# Side-chain requirements of a nanobody against a bacterial pyrophosphokinase

The target is 2-amino-4-hydroxy-6-hydroxymethyldihydropteridine pyrophosphokinase, a bacterial enzyme of folate synthesis. The site is built mainly of loops and strands, with a few helical residues, and mixes acidic, basic and hydrophobic side chains.

Target sequence: MQRVFIGIGSNQGDTIGNCKIALEEIGNFAEIVRISSLYETEPVGNEDQPNFINCAVEINTDLSPHELLSHLNSVEDKLGRVRGEKWGPRVIDLDIIFYDGLVMKDDDLIIPHPRAHLRRFVLEPICEIARDFIHPELKISILELLEKLGDSKVVIKLEQPFTTAQQ

Starting nanobody sequence: ELQLVESGGGLVQAGGSLTVSCAASGDISLYTLLGWSRQAPGKERELVAEIYTSGKANYADTVKGRFTISRDNAKNTLYLQMNSLKPEDTAMYYCAALESPGGVRTSHWGQGTQVTVSG

Co-folded model of the target and the binder:
């Protein structure tokens, strides 16, 4: 079992509902350990886009990095795109942020996510659920990364309850 | 953050060829997906081509067979070779670093380079 952190984001349609559906789908192929709160966040870059709802999930899995990526891509495809266009914006984005201590750079997959340490909308949710996790390349904790972060983008933690278990 | 600067646009006759390029301020090998989009006057921006680090490329049906996208990670440069140009290819062309396939979720756009096809 490998300890994995997945970033979840949506800025299309029912953004909160999309995140909840994605979490349910992830639970079909991986053991969900912890789910962060939902956060309202500014988009990256200088694009005129709606704000995102972001969260993070910690899972346990025996899937290889590429097997996990294939499952995540299938969830993204299932939720589809706005207007159904091949090139339109996705309803949900799912990214592998950390895969235990693995450092890899493949043609279609880079782990750890190469920009996670620069992005408040990635670090805030992960810090909530695993602040002491050590970045496998940078060798410092998520809390330390967040404290050193120069990213001034707005990240607002939402008060809505969000759980995977009713017990 | 990554900065992207497009160049190589201009006026070309229908049936002609043109290469536009995009210089990046940072390491594009950290982006598994790059792309070109275009926006004609009064139209929505459309993604015309995308390319993975592996060199696998996808194209919009309207340009397939005529346009070729390529990336040179060592030079931090993205290219779009446009052949058999048509008046309907007239647009501002933008390069982008794409966070997810087929989308522009966290892309960065430069100011664009104008391509005008006459005749």
């Amino acid at each position: 079992m490998q300890r994995v952190f997945i970033g979840i984001g949506s800025n299309q349609g029912d953004t909160i509902g999309n995140c909840k559906i994605a979490l349910e789908e992830i639970g079909n192929f991986a053991e969900i350990v912890r789910i962060s709160s939902l956060y309202e966040t500014e988009p990256v870059g200088n694009e005129d886009q709606p704000n995102f709802i972001n969260c993070a999930v910690e899972i346990n899995t025996d899937l290889s990095p590429h097997e996990l990526l294939s499952h995540l891509n299938s969830v993204e495809d299932k939720l589809g795109r706005v207007r159904g266009e091949k090139w339109g914006p996705r309803v949900i984005d799912l990214d592998i942020i950390f895969y235990d201590g693995l450092v890899m750079k493949d043609d279609d997959l880079i782990i750890p996510h190469p920009r996670a340490h620069l992005r408040r909308f990635v670090l805030e949710p992960i810090c909530e659920i695993a602040r002491d996790f050590i970045h496998p390349e940078l060798k410092i904790s998520i809390l330390e990364l967040l404290e050193k972060l120069g990213d001034s983008k707005v990240v607002i933690k939402l008060e809505q309850p969000f759980t995977t278990a009713q017990q | 953050e990554l900065q992207l600067v497009e160049s190589g646009g201009g006026l070309v006759q229908a049936g002609g060829s043109l290469t536009v390029s995009c210089a990046a301020s940072g390491d594009i090998s950290l982006y598994t997906l790059l792309g070109w989009s275009r926006q004609a006057p009064g139209k929505e921006r459309e993604l015309v081509a995308e390319i993975y680090t592996s060199g696998k490329a996808n194209y919009a049906d309207t340009v397939k067979g005529r346009f070729t996208i390529s990336r040179d990670n060592a030079k931090n440069t993205l290219y779009l070779q446009m052949n058999s140009l048509k008046p309907e290819d007239t647009a501002m062309y933008y390069c982008a670093a794409l966070e997810s396939p087929g989308g522009v979720r966290t892309s960065h756009w430069g100011q664009g380079t104008q391509v005008t096809v006459s005749g």

Both chains are numbered sequentially, without an antibody numbering scheme. Initially, the binder's CDR1 loop meets target K105 and R115, CDR2 meets target W87 and D107, and CDR3 reaches target F52, D93, R115 and R119.

All structures and binding changes here are computed from predicted interfaces, not measured. Each candidate introduces binder mutations into the running best and is compared with it.

## G102K

Binder G102, in CDR3, has no stable contact with the target. With lysine here, predicted affinity is essentially unchanged, and the starting design stays. K102 lies against target N73, E76 and R90 and hydrogen-bonds to R90 and L94, but these added contacts bring no evident advantage.

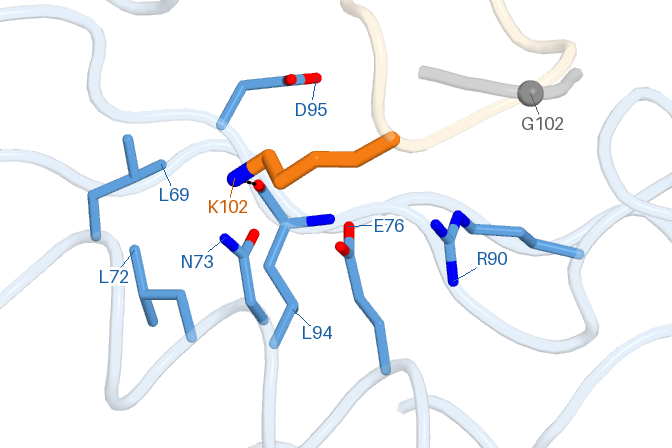
G102K near target N73, E76, R90 and L94, with the old binder laid onto the new pose, the old side chain gray, the new one orange and target residues blue. Each close-up shows one of several predicted models, with close polar atoms joined by dashes; some don't hold up in repeat predictions, and the text doesn't count them.

## S29Q + Y31E

In CDR1, S29 hydrogen-bonds to target K105 and Y31 rests against target R115. The calculation disfavors the pair. No reliable pose emerges; glutamate may be a poor substitute for a ring lying against arginine, although either mutation could be responsible.

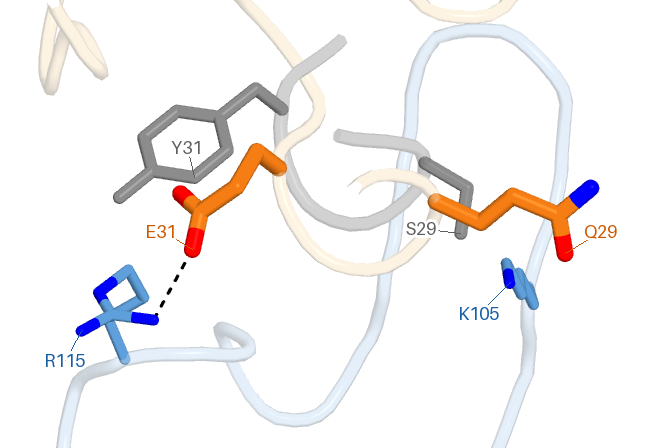
S29Q + Y31E with target K105 and R115.

## E99L

Binder E99, in CDR3, forms salt bridges with target R115 and R119. Predicted affinity is lower with leucine. The new arrangement is uncertain, but an uncharged side chain cannot keep those bridges, which probably explains the loss.

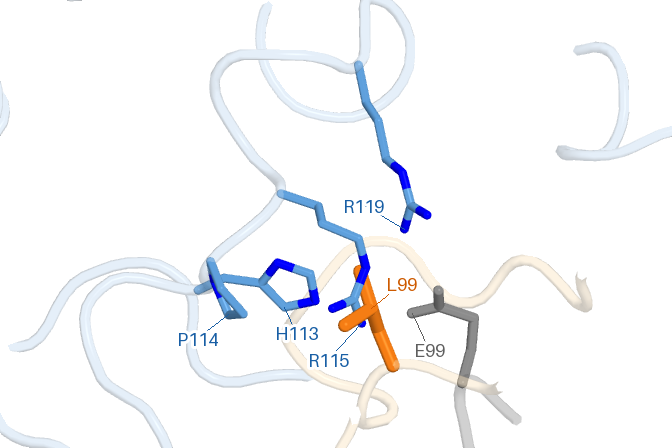
E99L laid onto the earlier pose, near target H113, R115 and R119.

## E99V

Valine replaces the same glutamate, the partner of target R115 and R119. This candidate is strongly disfavored by the calculation and cannot be placed with confidence. Lost charge pairing is again the likely cause, though no contacts explain why valine fares worse than leucine.

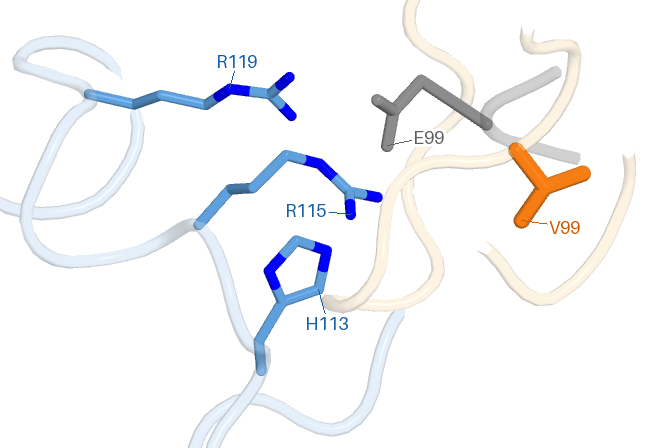
E99V laid onto the earlier pose, near target H113, R115 and R119.

## Y31R + E99R

Arginines replace Y31, which lies against target R115, and E99, which pairs with target R115 and R119. Predicted affinity is lower. The geometry is unresolved, but adding positive charges opposite target arginines plausibly causes repulsion.

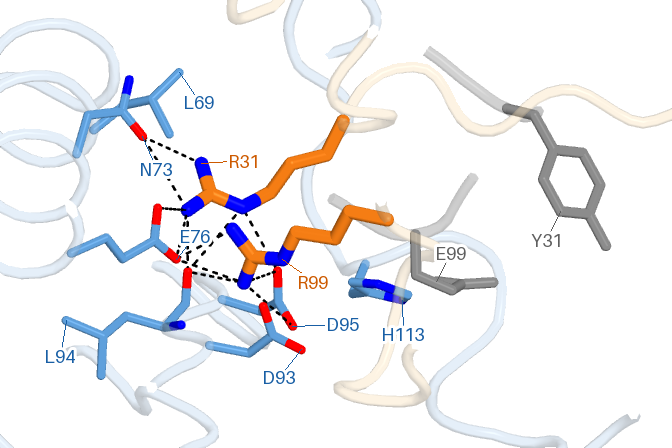
Y31R + E99R with target E76, D93, D95 and H113.

## S29F + G102L

Hydrophobic residues replace S29, the hydrogen-bond partner of target K105, and G102, which has no settled partner. Predicted affinity is much lower. Without a dependable structure, a lost hydrogen bond cannot be distinguished from crowding at either position.

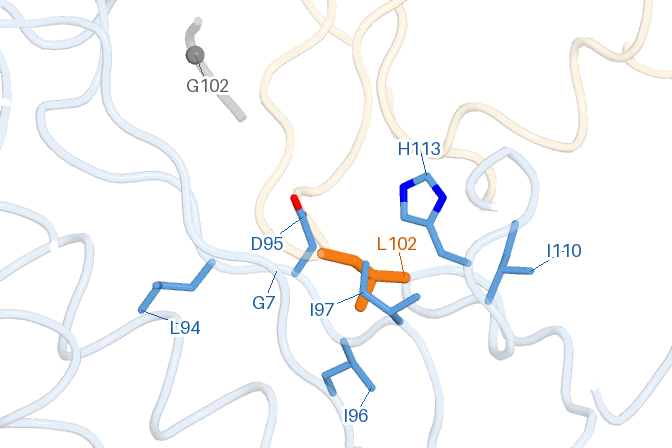
G102L laid onto the earlier pose, near target D95, I97 and I110.

## Y59I + S100R

Y59 in CDR2 only grazes target W87, while S100 in CDR3 makes no persistent contact. The calculation favors this candidate, which becomes the running best.

I59 has no stable partner, whereas R100 forms salt bridges with target E76 and D95 and a hydrogen bond to the target L94 backbone. Binder W109 also gains a backbone hydrogen bond to target N46. The new charge pairs may outweigh repulsion from nearby target R90, but the two mutations are not tested separately.

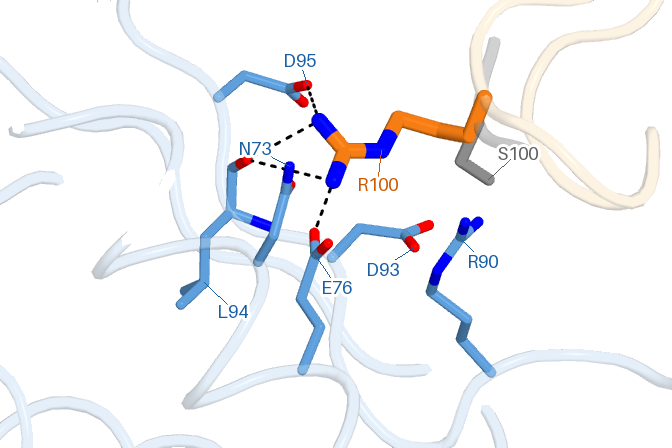
S100R with target E76, R90, L94 and D95.

## R100V

Valine replaces the arginine that bridges target E76 and D95 and bonds to target L94. The calculation strongly disfavors the change, so R100 stays. No trustworthy pose results, suggesting that the loop, in its present form, relies on these polar contacts.

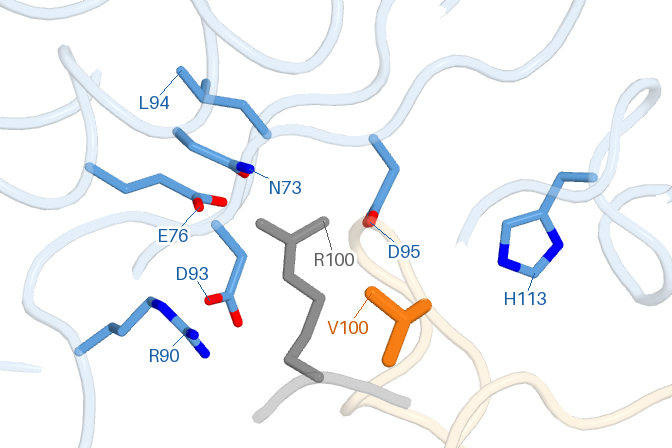
R100V laid onto the earlier pose, near target E76, R90 and D95.

## S54D + S107L

S54 in CDR2 sits against target D107, and S107 in CDR3 brushes target G45 and N46. Together the mutations give a lower predicted affinity. The binder's placement is uncertain; repulsion between D54 and target D107 is plausible, but the leucine may also contribute.

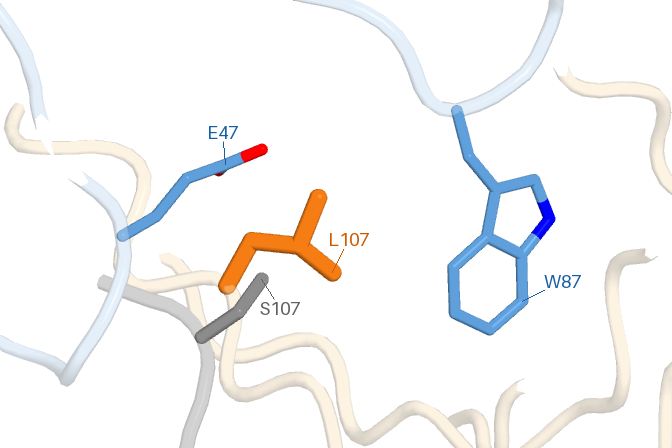
S107L with target E47 and W87.

## Y31D + S54I

Binder Y31 contacts target R115, and binder S54 contacts target D107. With aspartate and isoleucine in their respective places, predicted affinity is far lower. The complex is poorly defined, leaving lost ring packing and a nonpolar group beside an acid as possible causes.

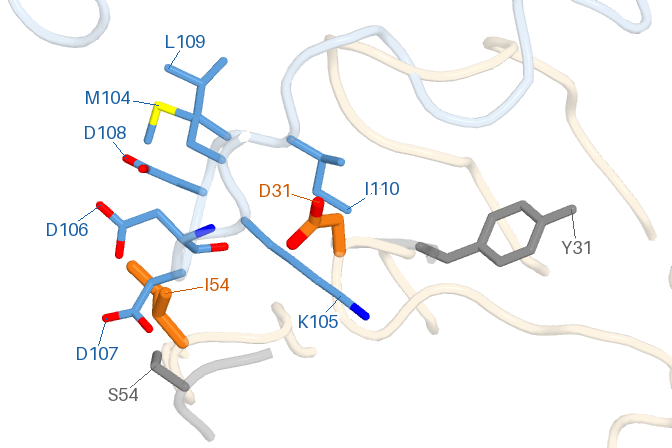
Y31D + S54I laid onto the earlier pose, near target K105, D107 and D108.

## S54D

Here the serine beside target D107 is mutated alone. The candidate is disfavored by the calculation. D54 still touches target D107, bringing like charges together, and binder W109 loses its bond to target N46. Electrostatic repulsion is the simplest interpretation.

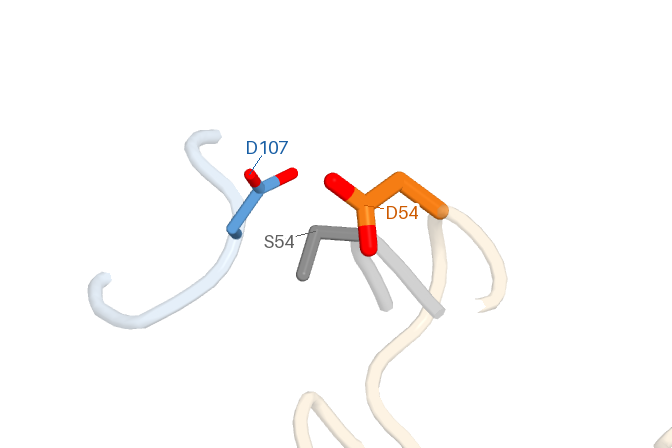
S54D with target D107.

## P101L

P101 in CDR3 makes a backbone hydrogen bond to target R90. Predicted affinity is higher with leucine, and the mutation joins the running best.

The pose shifts: L101 nestles among target H113, R115, A116, R119, F121 and V122, and its backbone bonds to target D95. Binder L33 and E50 gain interactions with target W87, while some CDR1 contacts are lost. Leucine probably fills a partly hydrophobic recess, and removing proline frees a backbone NH for hydrogen bonding.

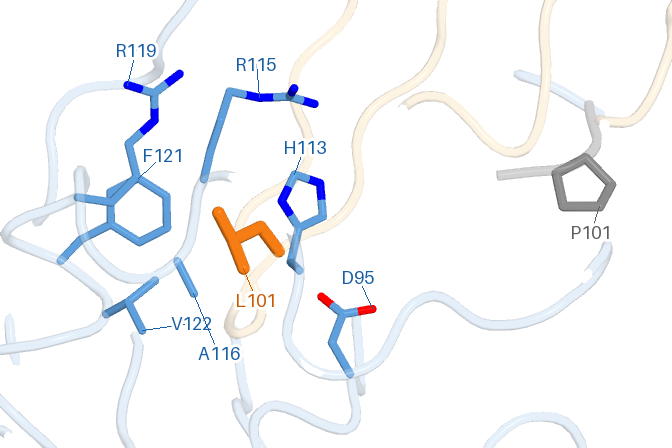
P101L near target D95, H113, F121 and V122, with the old binder laid onto the new pose.

## Y31F

Binder Y31 still leans on target R115, and phenylalanine removes only its hydroxyl. The calculation disfavors this mutation, so tyrosine stays. F31 scarcely reaches the arginine, and contacts around target D107 and D108 rearrange. The hydroxyl may help seat the ring.

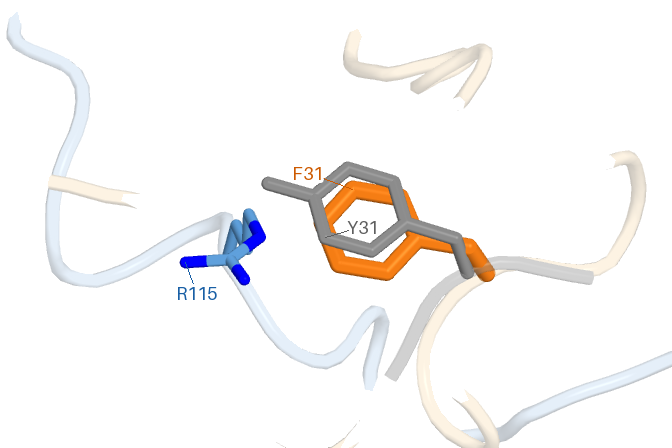
Y31F with target R115.

## S54R

In the current pose, S54 hydrogen-bonds to target D107 through both backbone and side chain. Arginine leaves predicted affinity about the same and is not carried forward. R54 keeps the backbone bond and lies along target D106 and D107. Contacts gained by binder Y52 and T53 may simply offset losses, including the serine's side-chain bond.

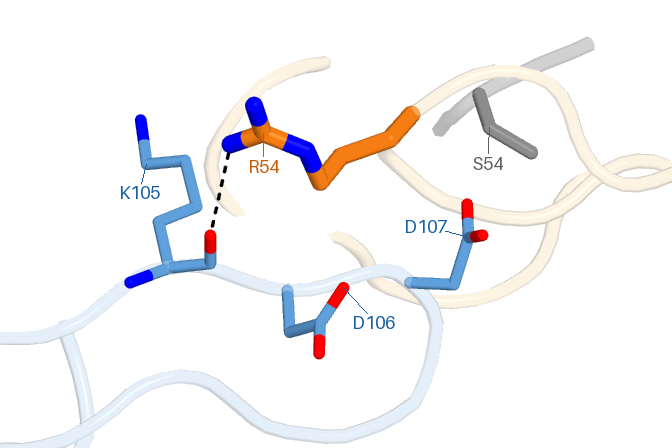
S54R with target K105, D106 and D107.

## R100V in the L101 background

Binder R100 still pairs with target E76 and D95, close to the positive charge of target R90. With valine, predicted affinity is much higher, making this the running best.

V100 rests against target D93 and D95. The backbones of binder G102 and L30 gain hydrogen bonds to target N54 and R115 respectively, although L101 loses its bond to target D95 and its contact with F121. Only P101L separates this candidate from the earlier R100V. Once leucine anchors the loop, a compact neighbor may let it settle better than a long, charged one.

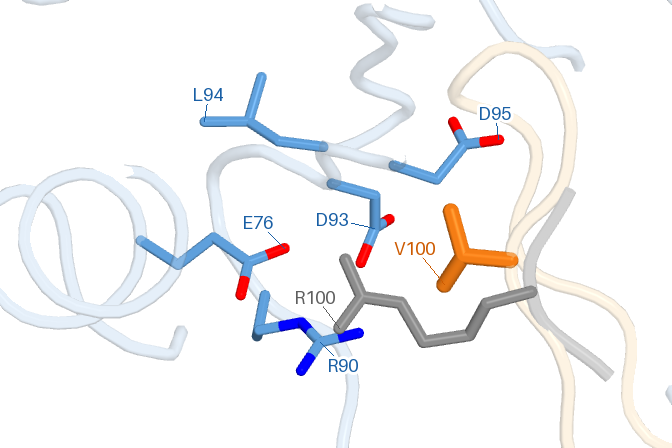
R100V with target E76, R90, D93 and D95.

## G102I

The backbone of G102 now hydrogen-bonds to target N54 and D95. Isoleucine is strongly disfavored by the calculation, and glycine is kept. No clear pose is obtained. A branched side chain may crowd this closely seated backbone, whereas flexible lysine could find room in the starting design.

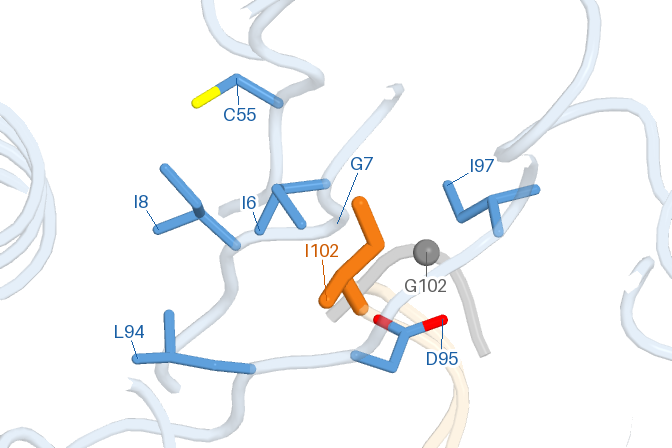
G102I laid onto the earlier pose, near target G7, C55, D95 and I97.

## What the predictions favor

The best design overall carries Y59I + S100V + P101L relative to the start, and its predicted affinity is much higher, with a confidently modelled interface.

Final sequence: ELQLVESGGGLVQAGGSLTVSCAASGDISLYTLLGWSRQAPGKERELVAEIYTSGKANIADTVKGRFTISRDNAKNTLYLQMNSLKPEDTAMYYCAALEVLGGVRTSHWGQGTQVTVSG

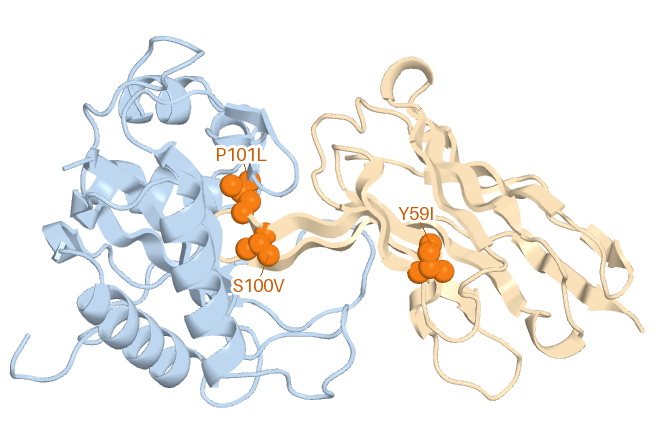
The final complex, with the target pale blue, the binder pale orange and side chains that differ from the start as orange spheres.

CDR3 carries much of this interface. The predictions favor glutamate at binder position 99, facing target R115, and leucine at 101, lodged near target A116 and V122. Compact valine is preferred at 100 when that leucine is present; beside proline, arginine does far better. Glycine suits position 102, where the backbone bonds to target N54 and D95.

Elsewhere, the calculation favors tyrosine at binder position 31, against target R115, and accepts serine or arginine at 54, beside target D107. Binder L33, L47, E50, L98 and W109 surround target W87, though none is varied, and I59 has no demonstrated benefit of its own.

The changes to avoid, on these predictions, are removing the negative charge at binder position 99, placing one at 54, replacing tyrosine 31, and putting a branched hydrophobic side chain at 102.